# Nanobody design against an Isoptericola N-acetyltransferase

The target is a GCN5-related N-acetyltransferase from Isoptericola, or possibly one domain of it.

Target sequence: MTGFPDYDVVRDDANGRYEARVRGRGPDAGRVIGMLRFREADGVVVMPSTVTDPAFRGHGVAASLTRAALDDARAAGLRVRPDCWYVDEWIDAHPEYADLRASAGGA

Starting nanobody: EVQLVESGGGLVQAGGSLRLSCAASGFTSSDYYMYWYRQAPGKEREWVAAIDSGGSTYYADSVKGRFTISRDNSKNTVYLQMNSLKPEDTAVYYCNVQDWGGITEAASYWGQGTQVTVSS

A model of the two together, with the target as the first chain:
């Protein structure tokens, strides 16, 4: 296991994704190590996938991506459809985000 | 299987140019990033350049203005045009493909590398 690098979460509106991109000059600099995809439709942000590089698991990358995406959705007044199981479980585990769900209704 | 075939390395005088190629095959998606890295003897691997699935390019500060990454999507080939080469550019250059098309995990593949030697 290599040391844990510093990274930024960068939003790319044109391609509908958030990227975790390694900073600095180390052996992994410039590399994308995590990605959360989204699309917006009818006042809802659909989040169909969250993917990490297996070599960088266990260091909170997916959590950082999810938090950034949910905070942005709240700031934009949008609800979230977490089609990705990771984001779905994240919202369950963090009740402060529960109000964002674009629920499938009263089921 | 993803396979990477690198070519174009060699011995060149300082101030010269080389063009590296990395032909990639076996991809099942169009959502992949391609990278060039290099490693000089006794040093850690260093990122050089990247091109994302949308065609955006990124460069390490040490090579900006001298190196150009490009790709030919019809051939799944990435190029690194290296101009104004310096002895400090001497290294094994590696092609890396990062496939983001998977559902649960990104996949990463490395070539075997090609030696670039810049003599003064």
């Amino acid at each position: 296991m290599t040391g844990f690098p510093d990274y930024d979460v960068v939003r790319d509106d044109a391609n509908g994704r958030y990227e975790a991109r390694v900073r600095g000059r180390g052996p992994d600099a410039g590399r994308v190590i995590g990605m959360l995809r989204f699309r917006e439709a009818d006042g809802v942000v659909v989040m169909p996938s969250t993917v990490t590089d297996p070599a960088f698991r266990g260091h909170g990358v997916a959590a950082s991506l999810t938090r950034a995406a949910l905070d942005d959705a709240r700031a934009a007044g949008l609800r979230v459809r977490p089609d990705c199981w990771y984001v779905d479980e994240w919202i369950d585990a963090h009740p402060e985000y529960a109000d964002l769900r674009a629920s499938a209704g009263g089921a | 299987e993803v396979q990477l075939v690198e070519s174009g390395g060699g011995l060149v005088q300082a101030g010269g140019s080389l063009r590296l190629s990395c032909a990639a095959s076996g991809f099942t998606s169009s959502d992949y990033y391609m990278y060039w890295y290099r490693q000089a003897p006794g040093k850690e691997r260093e990122w050089v350049a990247a091109i994302d699935s949308g065609g955006s390019t990124y460069y390490a500060d040490s090579v900006k203005g001298r190196f150009t990454i490009s790709r030919d999507n019809s051939k799944n080939t990435v190029y690194l045009q290296m101009n104004s080469l310096k002895p400090e550019d001497t290294a094994v250059y590696y092609c890396n493909v990062q496939d983001w098309g998977g559902i649960t995990e990104a996949a990463s593949y490395w070539g075997q590398g090609t030696q670039v030697t810049v003599s003064s």

Both chains are numbered sequentially, with no antibody numbering scheme. The target site includes strand residues Arg17, Glu19, Arg21, Met35, Arg37 and Thr50 to Asp53, the loop from Gly26 to Val32, and loop residues Pro54 and Arg57.

All structures and binding changes here are computational predictions, not observations. Every substitution is in the nanobody, and each variant is built from and compared with the incumbent, the best design so far.

## Y33F and T104S

Tyr33 in CDR1 hydrogen-bonds to target Arg17 and Glu19 and lies against Val32 and Met35. Thr104 in CDR3 grazes target Val51. Predicted affinity is about unchanged, so the starting design stays. Phe33 loses the hydrogen bonds but rests against target Arg17, Glu19 and Val32, while Ser104 makes no steady contact. The ring may matter more than its hydroxyl.

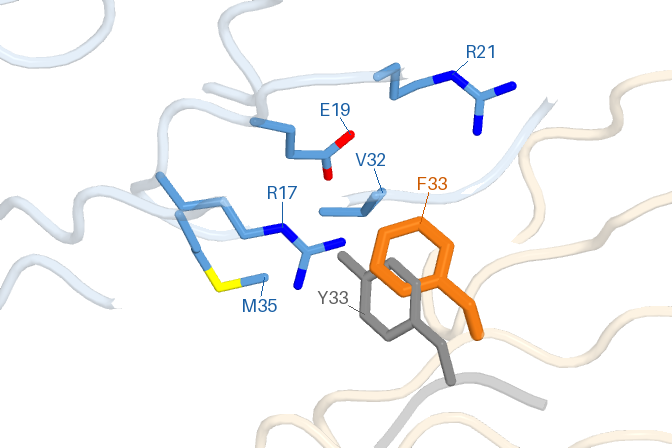
Y33F beside target Arg17, Glu19, Val32 and Met35, with the old side chain gray, the new one orange and target residues blue. In every panel, a dashed line is a polar contact in that particular model; the text goes by what most predictions agree on, which may be fewer bonds.

## W100L and I103W

Trp100 in CDR3 covers target Val32 to Met35, Val51 and Thr52, and its backbone hydrogen-bonds to Arg37. Ile103 brushes target Thr50 and Val51. The variant scores below the incumbent. Its placement is uncertain, but leucine may cover too little of this largely nonpolar patch, or the new tryptophan may crowd it.

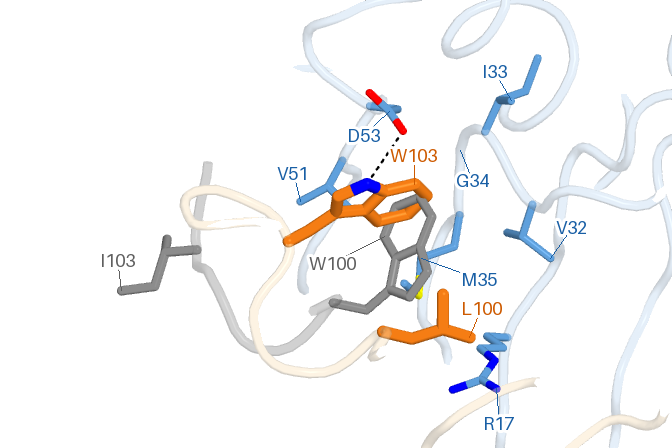
W100L and I103W near target Val32, Gly34, Met35 and Val51.

## Y35F and S53N

Tyr35 in CDR1 leans on target Arg31 and hydrogen-bonds to the Val32 backbone, while Ser53 in CDR2 hardly reaches target Arg17. The modelled interaction gets weaker, and no reliable structure emerges. Phenylalanine cannot make that hydrogen bond, a plausible cost, though Asn53 may contribute.

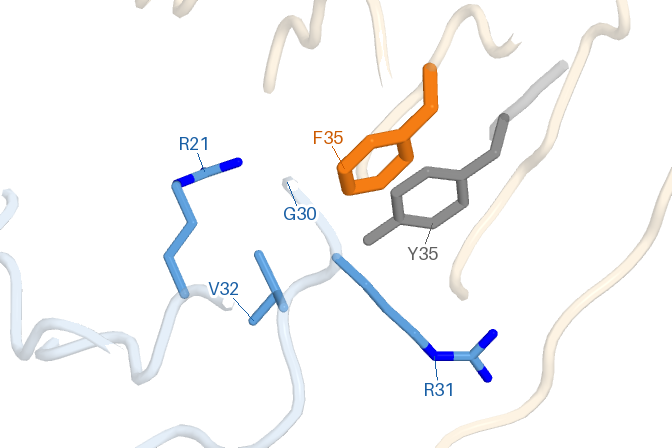
Y35F beside target Gly30, Arg31 and Val32.

## N96K and Q98Y

In CDR3, Asn96 hydrogen-bonds to target Arg31, and Gln98 to target Asp53 and the Val32 backbone. Predicted affinity is much lower, with the binding mode unresolved. Lysine could repel that arginine, and tyrosine may be too bulky for the space.

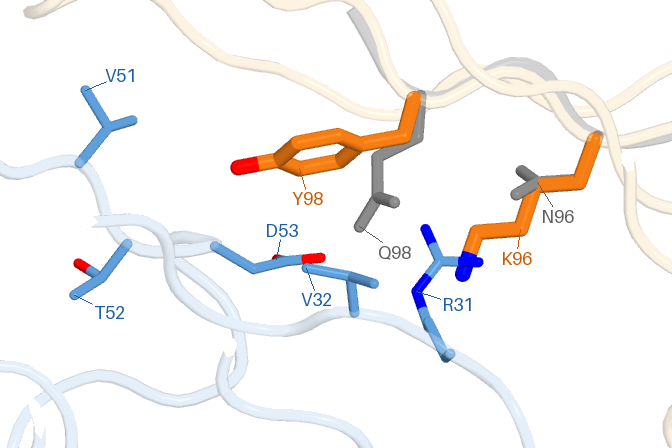
N96K and Q98Y laid onto the incumbent's pose, near target Arg31, Val32 and Asp53.

## T104S

On its own, this substitution trims the threonine that skims target Val51. The variant scores level with the incumbent and is not kept. Serine makes the same slight contact, and nanobody Trp100 loses touch with target Thr52. The methyl group appears dispensable.

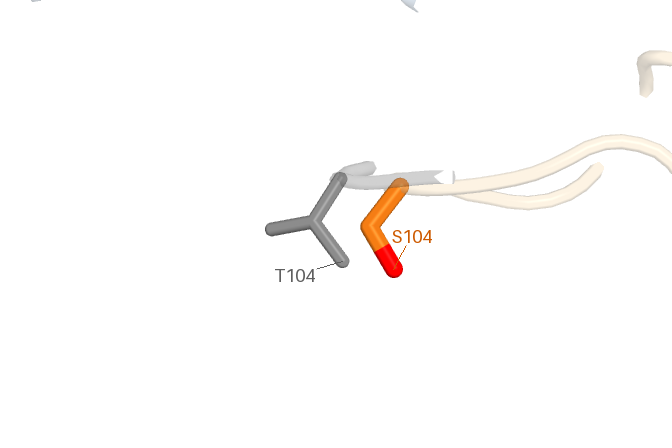
T104S, with no target residue close enough to be drawn.

## Q98I

Isoleucine replaces the glutamine that links target Asp53 and the Val32 backbone. The modelled interaction holds about steady, and the incumbent stays. Ile98 gives up both hydrogen bonds and rests against target Arg31, which loses its bond to nanobody Ser108. Nanobody Tyr37, Asp61 and Thr104 gain polar contacts with target Asp28, Arg25 and Thr52, respectively, perhaps offsetting the losses.

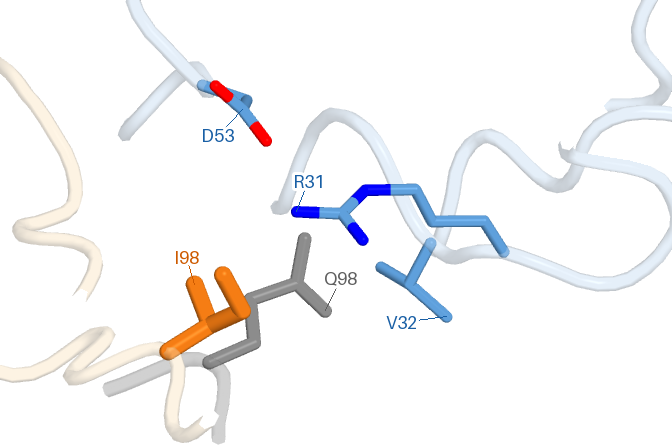
Q98I among target Arg31, Val32 and Asp53.

## D31V

Asp31 in CDR1 forms salt bridges with target Arg17 and Arg37. With valine there, predicted affinity is lower. The model cannot settle on a complex, but the likely cause is the loss of a negative charge between two arginines.

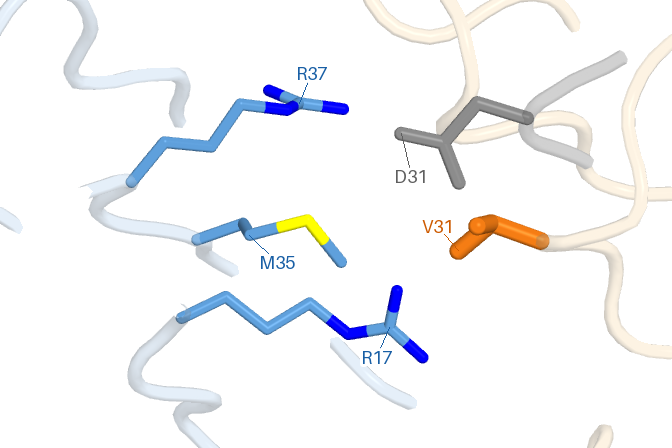
D31V near target Arg17, Met35 and Arg37.

## D31E and Y35Q

This pair lengthens the acid that bridges target Arg17 and Arg37 and removes the ring lying against target Arg31. It scores below the incumbent, without a dependable structure. Glutamate may fit the salt bridges poorly, or glutamine may not replace the tyrosine's flat surface.

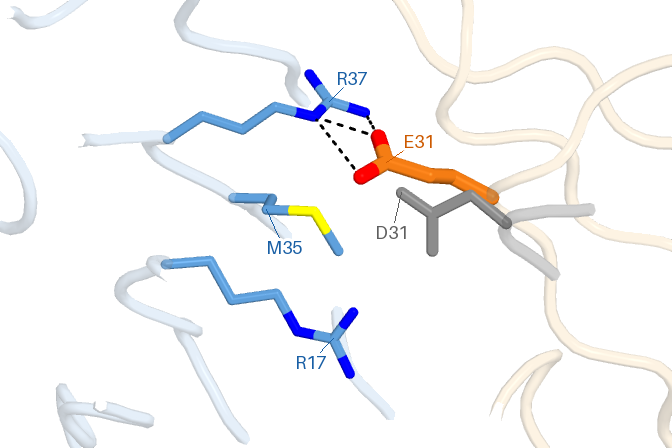
D31E near target Arg17, Met35 and Arg37.

## Y35K and G102D

Tyr35 engages target Arg31 and Val32, whereas Gly102 in CDR3 only just meets target Val51. The modelled interaction gets far weaker, and the docking is doubtful. Lysine would put a positive charge beside the arginine, and aspartate could restrict a loop that needs glycine's flexibility.

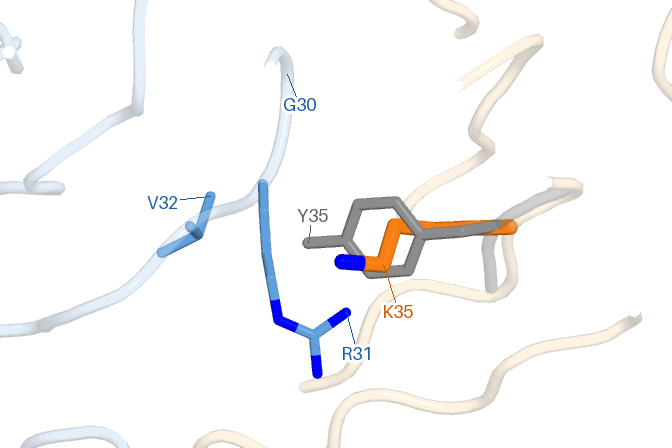
Y35K laid onto the incumbent's pose, beside target Gly30, Arg31 and Val32.

## Q98L

Leucine takes the place of Gln98, the partner of target Val32 and Asp53. Predicted affinity is lower, and the new contacts cannot be assigned. Isoleucine loses the same hydrogen bonds at no evident cost, so side-chain shape probably matters as well as polarity.

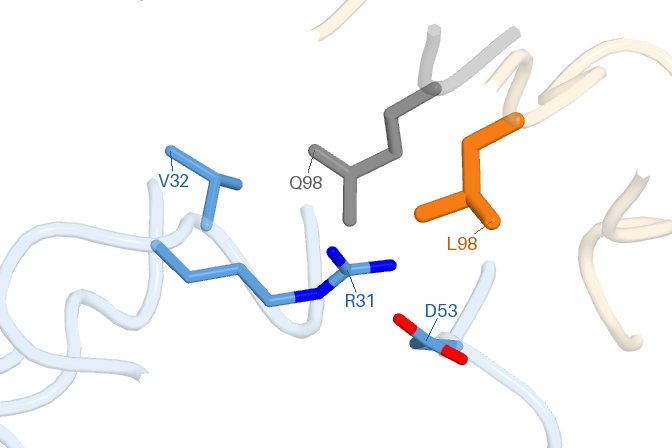
Q98L among target Arg31, Val32 and Asp53.

## Y33L and E105R

Tyr33 spans target Arg17, Glu19, Val32 and Met35. Glu105 in CDR3 sits against target Pro54 and forms a salt bridge with Arg57. The variant scores below the incumbent, and its orientation is unclear. Reversing the charge could turn attraction into repulsion, and losing the ring may also hurt.

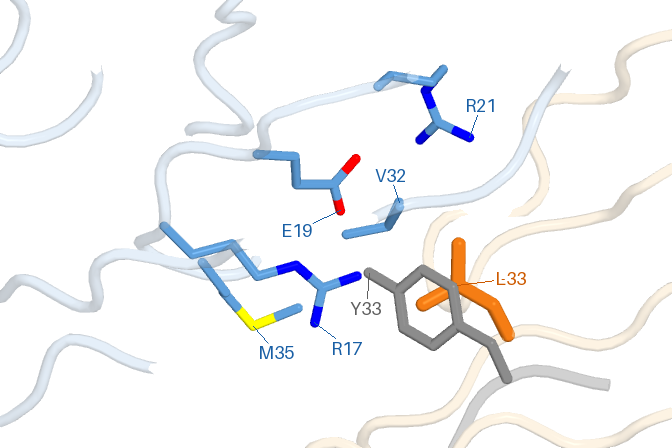
Y33L beside target Arg17, Glu19, Val32 and Met35.

## Y35F and I103L

Tyr35 loses the hydroxyl that reaches the target's Val32 backbone, and Ile103, at the fringe of target Thr50 and Val51, changes shape. Predicted affinity is far lower, with no trustworthy placement. Both Phe35 variants lose ground, which casts suspicion on the missing hydroxyl, although neither isolates it.

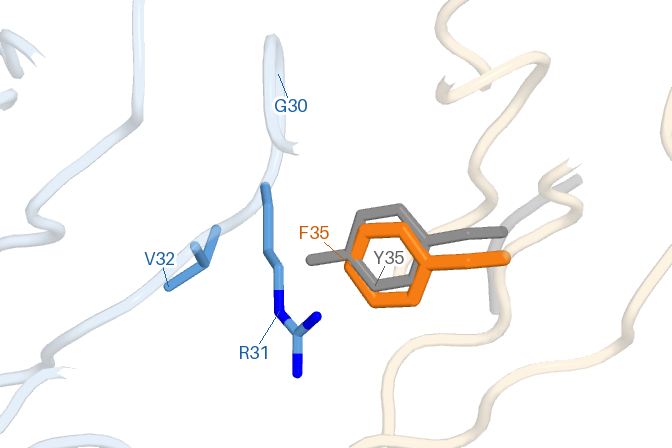
Y35F next to target Gly30, Arg31 and Val32.

## A106S

Ala106 in CDR3 makes a main-chain hydrogen bond with the backbone of target Thr52. With serine, the modelled interaction gets stronger, and this variant becomes the incumbent. The bond persists, and nanobody Thr104 adds another to the same backbone. Nanobody Asp52 gains a salt bridge with target Arg17, and nanobody Tyr33 a hydrogen bond to target Arg21. Serine has no new contact of its own, so it may act by settling CDR3 along the strand.

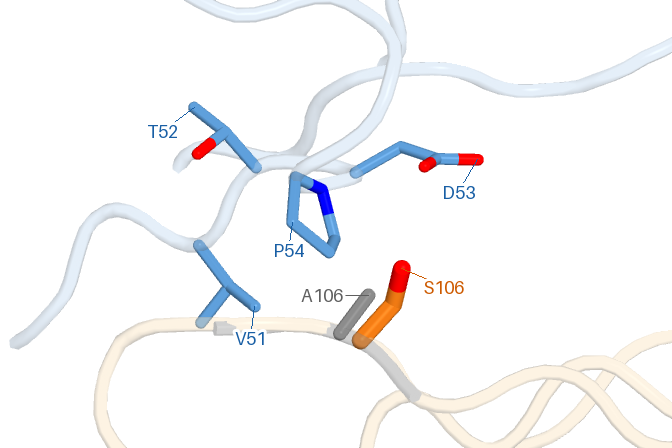
A106S alongside target Val51, Thr52, Asp53 and Pro54.

## Y33K and T104S

Tyr33 now hydrogen-bonds to target Glu19 and Arg21 and touches Val32, while Thr104 pairs with the target's Thr52 backbone. This variant scores far below the incumbent, and its geometry is uncertain. Since T104S alone is neutral in the starting design, lysine is the likelier cause: it lacks a ring and brings positive charge near the target's arginines.

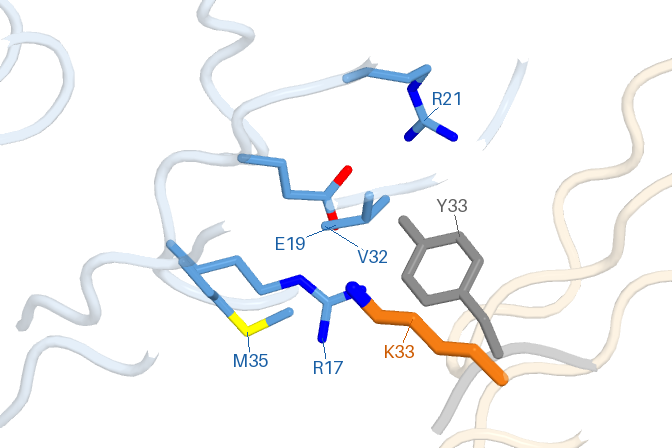
Y33K laid onto the incumbent's pose, near target Arg17, Glu19, Arg21 and Val32.

## W100F and T104S

Trp100 covers the patch around target Gly34 and Val51, and Thr104 holds the target's Thr52 backbone. Predicted affinity is higher, and both substitutions carry forward. Phe100 retains target Val32, Gly34, Met35, Val51 and the backbone bond to Arg37, but no longer reaches Ile33 or Thr52. Ser104 keeps its backbone bond. Nanobody Gln98 gains contact with target Arg31, while nanobody Tyr33 loses its bond to target Arg21. The smaller ring may seat better, though it is not tested without the serine.

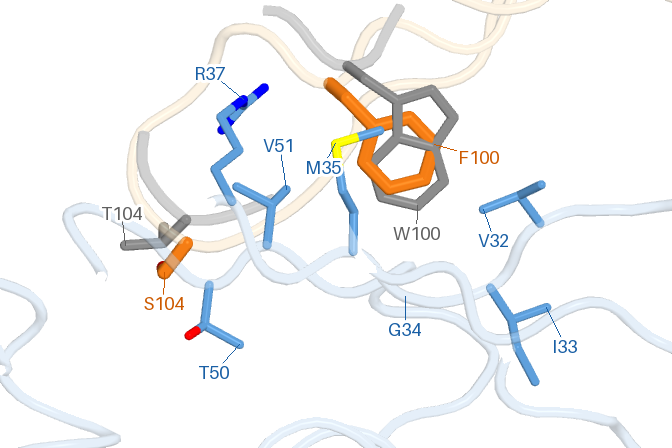
W100F and T104S near target Val32, Gly34, Met35, Arg37 and Val51.

## Y58R and I103E

Tyr58 in CDR2 lies against target Arg21 and hydrogen-bonds to it, while Ile103 skims target Thr50 and Val51. The pair scores above the incumbent and replaces it. Arg58 stays against target Arg21 despite the like charge and adds a hydrogen bond to the Gly30 backbone. Glu103 remains peripheral, and nanobody Tyr33 gains contact with target Arg17. The new bond may outweigh the repulsion, but neither substitution can be credited alone.

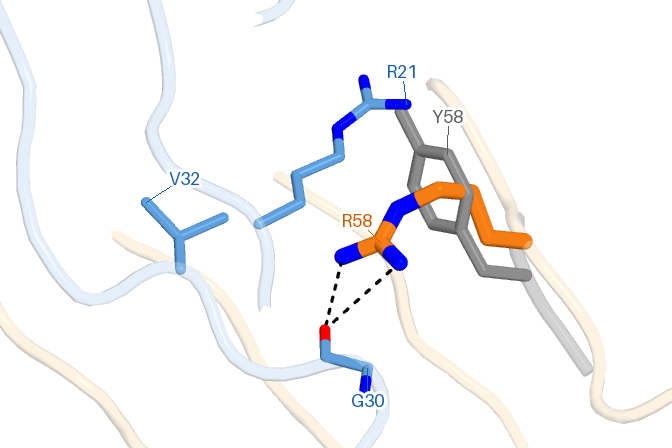
Y58R beside target Arg21, Gly30 and Val32.

## Q98R and S104Y

Gln98 bonds to target Val32 and Asp53, and Ser104 to the target's Thr52 backbone. The modelled interaction gets much weaker, leaving the arrangement in doubt. Arginine could be repelled by target Arg31, and either large side chain could disturb CDR3.

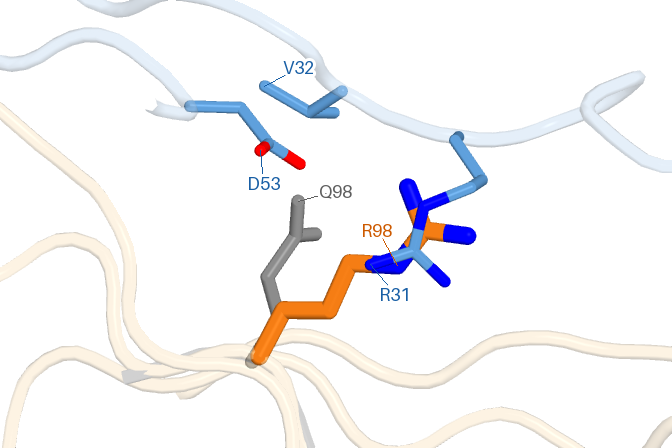
Q98R laid onto the incumbent's pose, among target Arg31, Val32 and Asp53.

## Y33T and S108A

Tyr33 contacts target Arg17, Glu19, Val32 and Met35, and Ser108 in CDR3 hydrogen-bonds to target Arg31. Predicted affinity is far lower, and no clear binding mode is found. Threonine probably cannot fill the ring's space, and alanine removes a partner for the arginine.

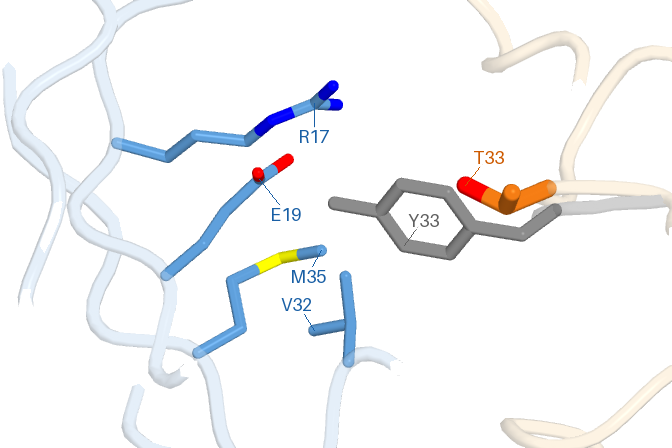
Y33T laid onto the incumbent's pose, near target Arg17, Glu19, Val32 and Met35.

## Q98I and S104P

These substitutions replace the glutamine bonded to target Val32 and Asp53 and the serine paired with target Thr52. The variant scores far below the incumbent, with no reliable placement. Q98I is tolerated in the starting design, so proline is the main suspect: it lacks a backbone NH and constrains the loop.

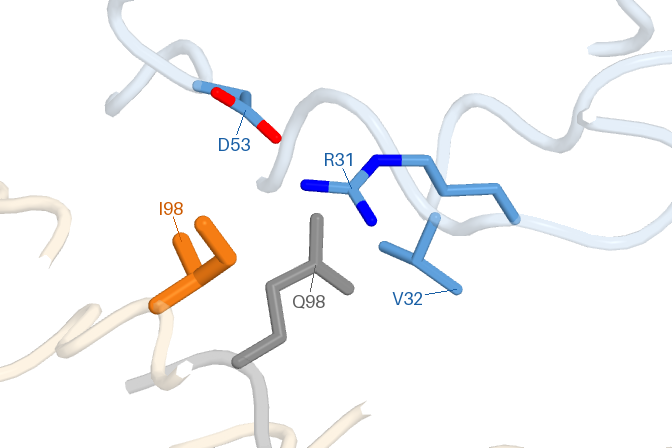
Q98I near target Arg31, Val32 and Asp53.

## The best design

The best design carries Y58R, W100F, I103E, T104S and A106S. Its predicted affinity is far higher than the starting nanobody's, and its interface is modelled with confidence.

Final sequence: EVQLVESGGGLVQAGGSLRLSCAASGFTSSDYYMYWYRQAPGKEREWVAAIDSGGSTRYADSVKGRFTISRDNSKNTVYLQMNSLKPEDTAVYYCNVQDFGGESESASYWGQGTQVTVSS

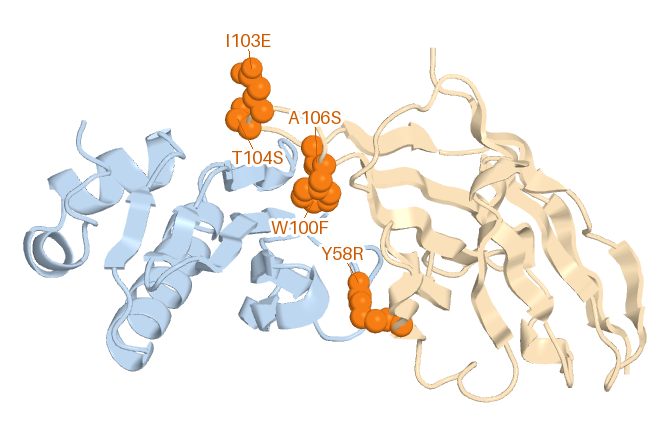
The whole final complex, with the target pale blue, the nanobody pale orange and side chains that differ from the start as orange spheres.

## What this target wants

The predictions favor aromatic residues at nanobody positions 33, 35 and 100. Position 33 accepts tyrosine or phenylalanine over target Glu19 and Val32. Position 35 does best as tyrosine, whose hydroxyl reaches the target's Val32 backbone. Phenylalanine at 100 suits the target's Gly34, Met35 and Val51 patch. Much of this evidence comes from paired substitutions.

The target's arginines favor acidic or neutral polar partners. In the best design, nanobody Asp31, Asp52 and Glu105 pair with target Arg37, Arg17 and Arg57, respectively, while nanobody Asn96 and Ser108 hydrogen-bond to target Arg31. Nanobody position 98 accepts glutamine or isoleucine, but leucine scores below them. Serines at nanobody positions 104 and 106 suit backbone pairing with target Thr52.

The predictions argue against losing the rings or Asp31, putting bulk or proline at nanobody position 104, and adding positive charge at 33, 35, 96, 98 or 105. Nanobody Arg58, introduced together with Glu103, is the exception on charge, perhaps because it reaches the target's Gly30 backbone.